An isoleucine, set in a loop between a tyrosine and a run of small and acidic residues, marked the binding site on the target, a fibrinogen C-terminal domain-containing protein from Bilateria. The binder was a nanobody of 117 residues. All structures were computed, and every statement about binding was a prediction drawn from a modeled interface, not a measurement.

Target sequence: MVSNPPPLFRLGFLFHESILNTSLEPVTFLCQYVNITIFKGSKGDPANIGETGPKNCKDVLKQGFTISGWYNIYPNGVQSLPVMCDLETDGGGWIVFQRRRDGLVDFYQDWNSYKKGFGNQMSEFWLGNDNLYMLTATGNFQLRVDLMDFENKKTFAVYSDFRIASESDKYKLVFGSYIAGDAGDSLSYHKNRPFTTKDVDNDSSSSNCAVSWKAAWWYHECHHSNLNGEYASTVESAGINWKSGRGFKYSYKVTEMKFRPF

Starting nanobody sequence: QVQLQESGGGLVQAGGSLRLSCAASGSINSSYNMGWYRQAPGKQRELVAVITNEKTYYADSVKGRFTISRDNAKNTVYLQMDSLRPEDTAVYYCNANYPDDPSDFYWGQGTQVTVSS

Predicted complex (target, then binder):
Amino acid sequence: MVSNPPPLFRLGFLFHESILNTSLEPVTFLCQYVNITIFKGSKGDPANIGETGPKNCKDVLKQGFTISGWYNIYPNGVQSLPVMCDLETDGGGWIVFQRRRDGLVDFYQDWNSYKKGFGNQMSEFWLGNDNLYMLTATGNFQLRVDLMDFENKKTFAVYSDFRIASESDKYKLVFGSYIAGDAGDSLSYHKNRPFTTKDVDNDSSSSNCAVSWKAAWWYHECHHSNLNGEYASTVESAGINWKSGRGFKYSYKVTEMKFRPF
Amino acid sequence: QVQLQESGGGLVQAGGSLRLSCAASGSINSSYNMGWYRQAPGKQRELVAVITNEKTYYADSVKGRFTISRDNAKNTVYLQMDSLRPEDTAVYYCNANYPDDPSDFYWGQGTQVTVSS
């Protein structure tokens, strides 16, 4: 039997002949610009002509998947969008739109990058503000923020009625209120604030907060949270901060920002 | 310090009703968010309902069947559970949290709800 050659780089290629239905569409390593998957929404169930793939991660969970990972969803029934699904936390069904974990991705990016999304599916990423707007424009969503410090202590915060506005409204952060969590509330300061990047200053400060703190966020003057900040920063206010948690001098080890329908 | 004590759990037939109560000791006021979570065997704890000083929120799976309410004079939050289904079987936990102070985050000990078919 031939062992698995090339693959060193093909490691983890998720395939094999067990790959479904179709004859073997190859499963490849997922990365920031390539998302080829063998998930067989198409194999399977032709029973309903109007039936489409999952519209969100809650639908992925309802289809019987239990392992968190990257899935193609079909938010408007036609076009696929690869998203990270958290199928485990608090009953699962979350679409993750931001993750920090290792500092390998530069989050000091411009407006266009935050608009389109960036990063690496295996590491850190921002889903993209256009995608986030499309996914949250209709419906009623809760936002969850998961934080883990370098002592591996986990805390969280949950907010109601989450969405962001369109680009013409500068991706303004909108939500109802802080409803649960042991991380405390460090996002309400940013409620109804437009998004700011190093090249587009929409904050309330006389200077560009994104330039000052080398990040991008819904800045005011400037922030109580800064989850797109410098990984493992020792500079006050420049790190991955959550004021009500560990203050402005502490940068978190892992973050995830995620949402699901109520 | 705040301590939370749940009561009102038990065995009920599908379609029936139960009312859970959570009495808080210590100072709880309308600025605390109060909620109910549940944990079924083999699953993670999940949010069921939250009441803030302004509004109530419900998980999709219970909306229209469960009602959260609070009586600030008694420092008690309630979960009225109607039209119960076997999948509502779980240990139900009361939660209190204060948004501006993460140390003010408390769990009760839990009360079992079992819904027989």

Residues were numbered sequentially along each chain, not by an antibody convention. In the starting model, the nanobody's Asn33, Val50 and Tyr57 lay against that isoleucine, Ile179. Its CDR3 reached further along the same target loop, toward Asp182 and Asp185, while its framework met target Glu88, Asp90 and Phe262. Each candidate carried one replacement and was compared with the parent sequence, the best design up to that point.

## Candidate 1: N97I

N97I replaced a CDR3 asparagine that only grazed the target loop from Tyr178 to Gly181. The candidate was a far poorer predicted binder. The model could not place it reliably, so no new contacts could be assigned. Isoleucine branches next to the backbone and may have fitted badly in the space available.

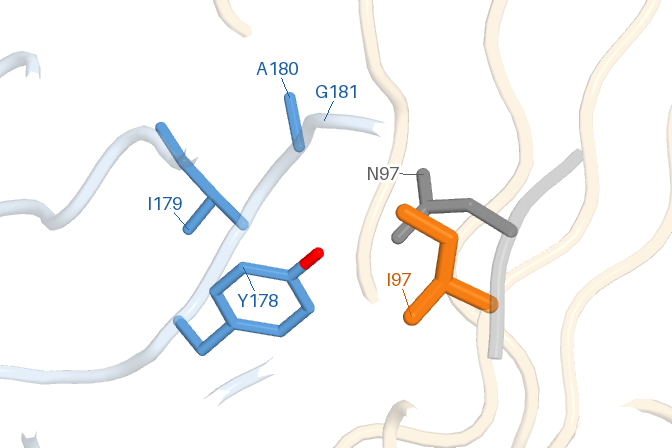
N97I beside target Tyr178, Ile179, Ala180 and Gly181, with the old side chain in gray, the new one in orange and the target's residues in blue. Throughout, dashed lines are the polar contacts of just the one model drawn; the text goes by what most predictions agree on, which may be fewer bonds.

## Candidate 2: Y57I

Tyr57 of CDR2 hydrogen-bonded to target Ser160 and Ser177 and rested against Ser160, Ile179 and Phe262. Changing it to isoleucine was predicted to destabilize the complex. No dependable binding arrangement emerged. The shorter side chain lacked both ring and hydroxyl, and probably could not supply the same mix of packing and hydrogen bonding.

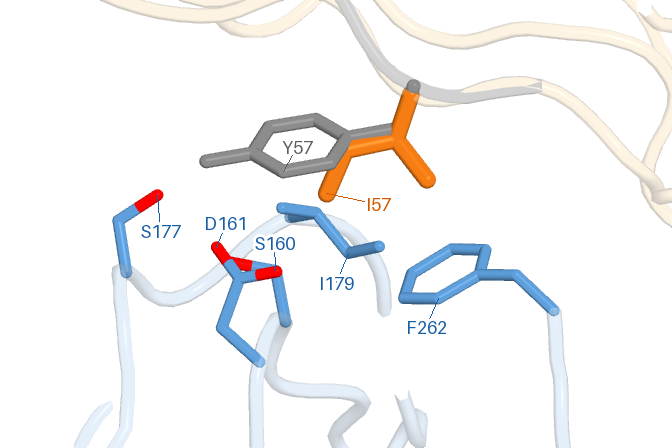
Y57I laid onto the parent's pose, near target Ser160, Asp161, Ser177, Ile179 and Phe262.

## Candidate 3: N97M

N97M put methionine in place of the asparagine that brushed target Tyr178 through Gly181. This candidate was predicted to bind more tightly and became the parent sequence. Met97 packed against Tyr178, Ile179 and Ala180, although the nanobody's Asn33 gave up its packing on Ile179. A flexible, unbranched side chain could plausibly follow this nonpolar surface in a way that isoleucine could not.

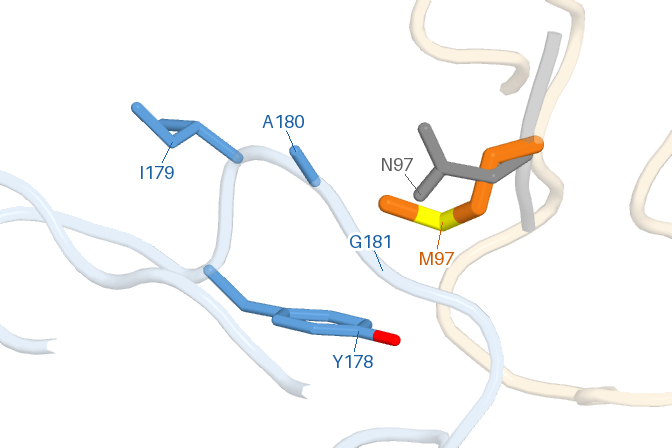
N97M beside target Tyr178, Ile179, Ala180 and Gly181.

## Candidate 4: S31N

Ser31 in CDR1, which had no lasting contact with the target, was replaced by asparagine. Predicted binding was essentially unchanged, and the parent was retained. Asn31 also stayed clear of the target. Elsewhere, nanobody Tyr37 came to rest on target Phe156, without evident benefit.

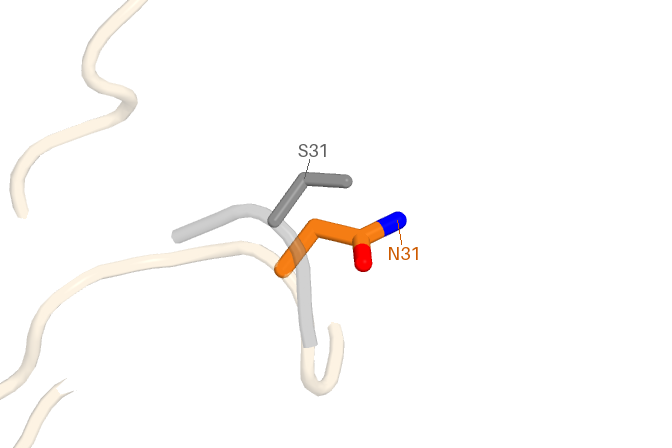
S31N, with no target residue close enough to be drawn.

## Candidate 5: M97F

M97F exchanged the CDR3 methionine lying on target Tyr178, Ile179 and Ala180 for phenylalanine. By the score, the candidate was inferior. Phe97 covered the same residues, but nanobody Asn33 lost a hydrogen bond that it made in the parent to the backbone of Ile179. The rigid ring may have crowded this neighboring interaction.

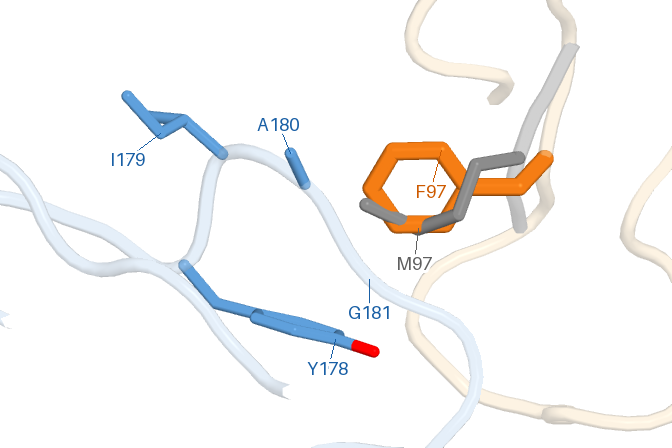
M97F near target Tyr178, Ile179, Ala180 and Gly181, with the parent laid onto the new pose.

## Candidate 6: N53S

N53S shortened a CDR2 residue that did not consistently touch the target. The candidate was about as likely to bind as the parent, by the model, and was not carried forward. Ser53 made no stable contact either, as expected for a modest polar exchange outside the interface.

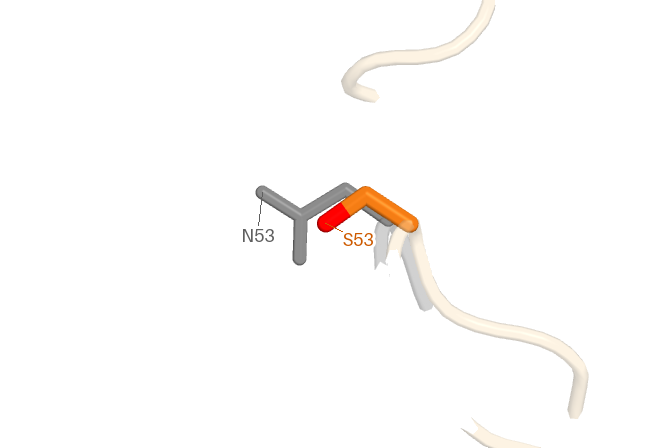
N53S, with no target residue near enough to be shown.

## Candidate 7: N29S

Asn29 of CDR1, which stood apart from the target, was changed to serine. The score stayed roughly level, leaving the parent in place. The serine likewise found no regular partner, suggesting that this position contributed little directly.

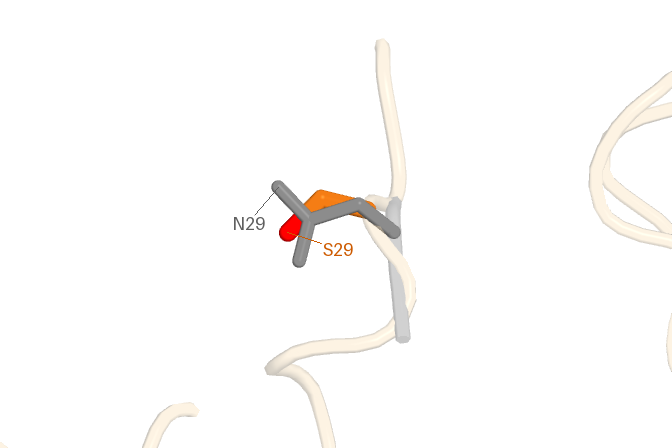
N29S, with no target residue within drawing range.

## Candidate 8: D104G

D104G removed an acidic CDR3 side chain that had no persistent contact with the target. The result was a much better predicted binder, which became the parent sequence and carried Met97 forward along with Gly104.

The glycine made no steady contact of its own, while framework Asp60 moved its packing from target Phe262 to Lys58. These contacts did not readily explain so large a gain. Removing a negative charge may have eased repulsion from the target loop bearing Asp182 and Asp185. Alternatively, glycine's backbone freedom may have helped CDR3 to seat the adjacent Phe105.

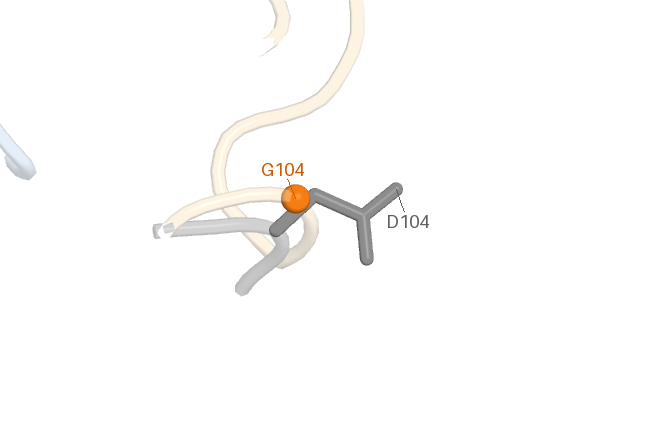
D104G, with no target residue close enough to appear.

## Candidate 9: M97N

M97N restored the original asparagine, with Gly104 now present, in place of the methionine that packed on target Tyr178, Ile179 and Ala180. The reversion was predicted to bind far more weakly. Asn97 formed a hydrogen bond to the backbone of Gly181, but the packing was gone. The polar contact was apparently a poor substitute for covering the nonpolar patch.

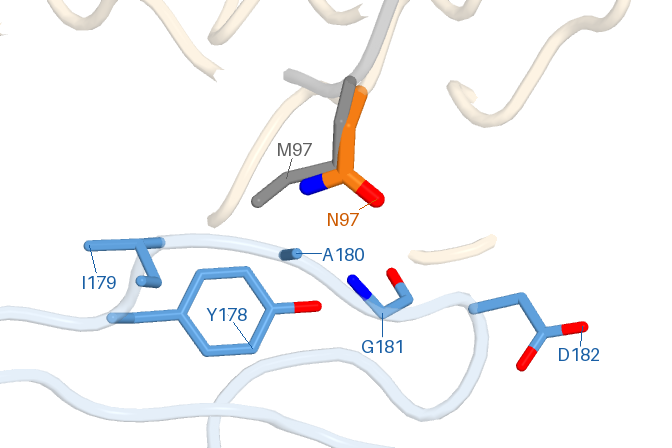
M97N beside target Tyr178, Ile179, Ala180, Gly181 and Asp182.

## Candidate 10: Y57L

Y57L introduced leucine in CDR2, where the parent's tyrosine hydrogen-bonded to target Ser160 and packed against Ser160, Ile179 and Phe262. By the model, this candidate was much less likely to bind. Its placement on the target was uncertain. Since leucine branches further from the backbone than isoleucine, the problem common to both was probably the missing ring or hydroxyl.

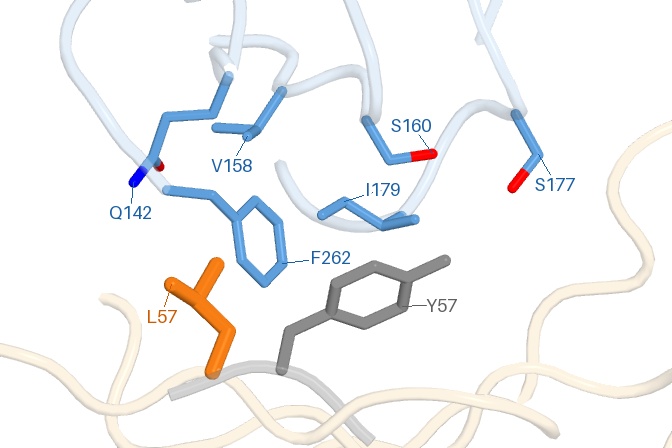
Y57L near target Gln142, Val158, Ser160, Ser177, Ile179 and Phe262.

## Candidate 11: F105E

Phe105 in CDR3 lay against target Gly181 and Asp182 and was replaced by glutamate. The change was predicted to destabilize the complex severely. The model found no convincing way to dock the candidate. Loss of the flat ring was a likely cause, perhaps compounded by placing a negative charge next to Asp182.

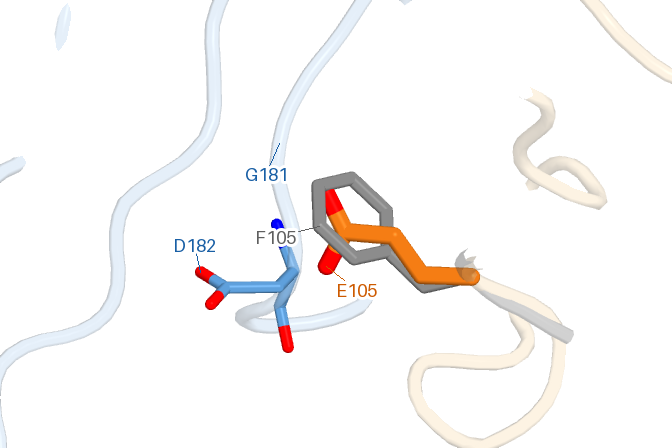
F105E laid onto the parent's pose, beside target Gly181 and Asp182.

## Candidate 12: Y57M

Y57M placed methionine where tyrosine had met target Ser160, Ile179 and Phe262. The candidate proved far inferior by the score. Met57 still packed on those residues, but the hydrogen bond to Ser160 was absent, and framework Glu46 no longer rested on target Gly91. Nonpolar contact alone thus seemed insufficient, although the contributions of tyrosine's ring and hydroxyl could not be separated.

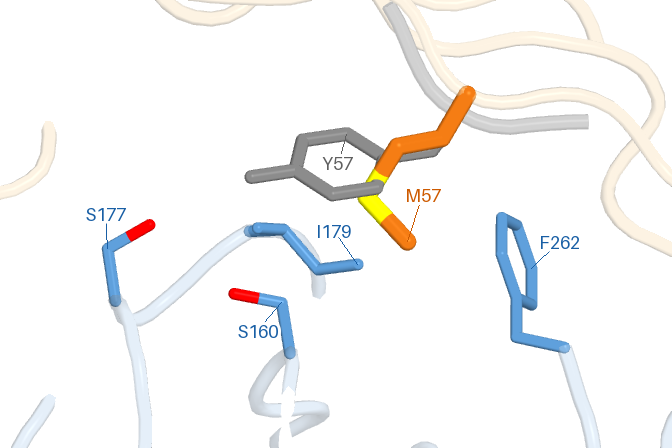
Y57M near target Ser160, Ser177, Ile179 and Phe262.

## Candidate 13: F105I

F105I substituted isoleucine for the CDR3 ring that covered target Gly181 and Asp182. Much weaker binding was predicted. The nanobody shifted on the target, and Ile105 made only glancing contact with Tyr178 and Gly184.

In the new pose, nanobody Tyr37 hydrogen-bonded to the backbone of Gly181, Gln44 packed on Lys154 and Leu47 on Ala180. However, Asn33 lost its bond to the Ile179 backbone, and Glu46 left Asp90 and Gly91. Together with F105E, this suggested that a broad, flat side chain was needed to lie along the target loop and hold the pose.

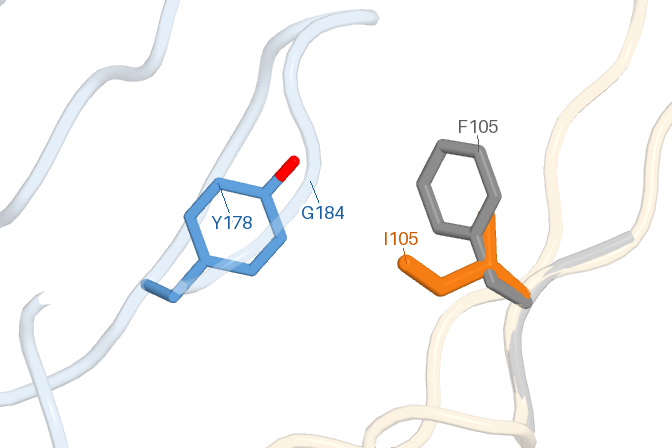
F105I near target Tyr178 and Gly184, with the parent laid onto the new pose.

## Candidate 14: M97F

M97F, this time alongside Gly104, replaced the methionine resting on target Tyr178, Ile179 and Ala180. The candidate was a far poorer predicted binder than its parent. Phe97 again kept the packing, and nanobody Asn33 again lost its hydrogen bond to the Ile179 backbone. The recurrence supported the inference that the ring interfered with that bond.

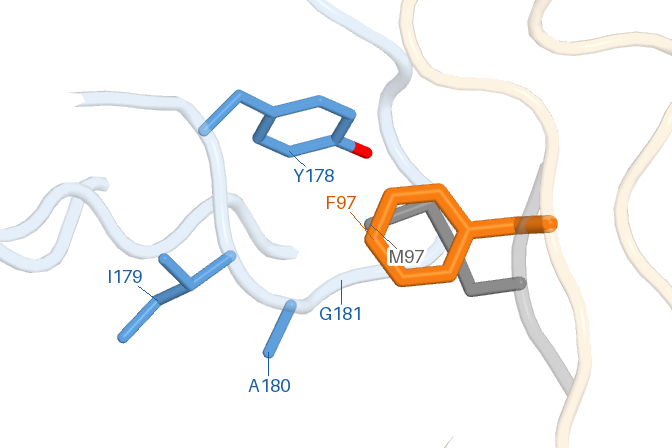
M97F beside target Tyr178, Ile179, Ala180 and Gly181.

## The final design and the target's preferences

The best design was candidate 8, carrying N97M and D104G. It was predicted to bind far more tightly than the starting nanobody, and its interface was modeled with confidence.

Final nanobody sequence: QVQLQESGGGLVQAGGSLRLSCAASGSINSSYNMGWYRQAPGKQRELVAVITNEKTYYADSVKGRFTISRDNAKNTVYLQMDSLRPEDTAVYYCNAMYPDDPSGFYWGQGTQVTVSS

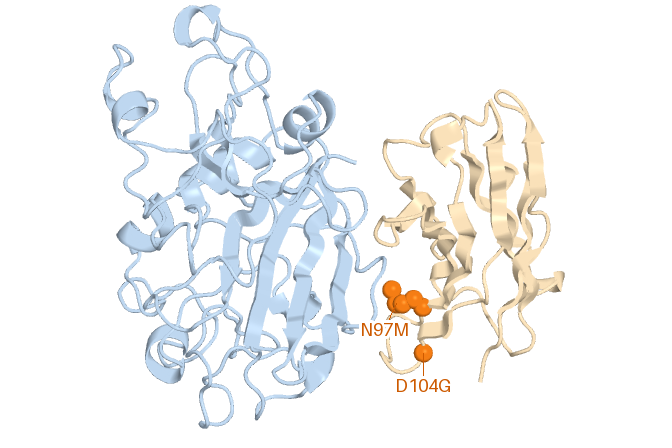
The whole final complex, with the target in pale blue, the nanobody in pale orange and the side chains that differ from the start as orange spheres.

The predictions favored an interface built around the target loop from Tyr178 to Asp182. At nanobody position 97 they favored flexible, nonpolar methionine over polar asparagine, branched isoleucine or bulky phenylalanine. They favored tyrosine at 57, where it both packed on Ile179 and Phe262 and hydrogen-bonded to Ser160, and phenylalanine at 105, lying over Gly181 and Asp182. Glycine was preferred to aspartate at 104, despite making no steady contact.

Nanobody Asn33 was never replaced, but loss of its bond to the Ile179 backbone repeatedly accompanied weaker predicted binding. Other untested contacts included salt bridges from nanobody Lys55 to target Asp161 and from nanobody Asp60 to target Lys58. Small polar exchanges at nanobody positions 29, 31 and 53 made little difference. The changes to avoid, according to the predictions, were aliphatic replacements for the rings at 57 and 105, acidic side chains at 104 or 105, and a ring at 97.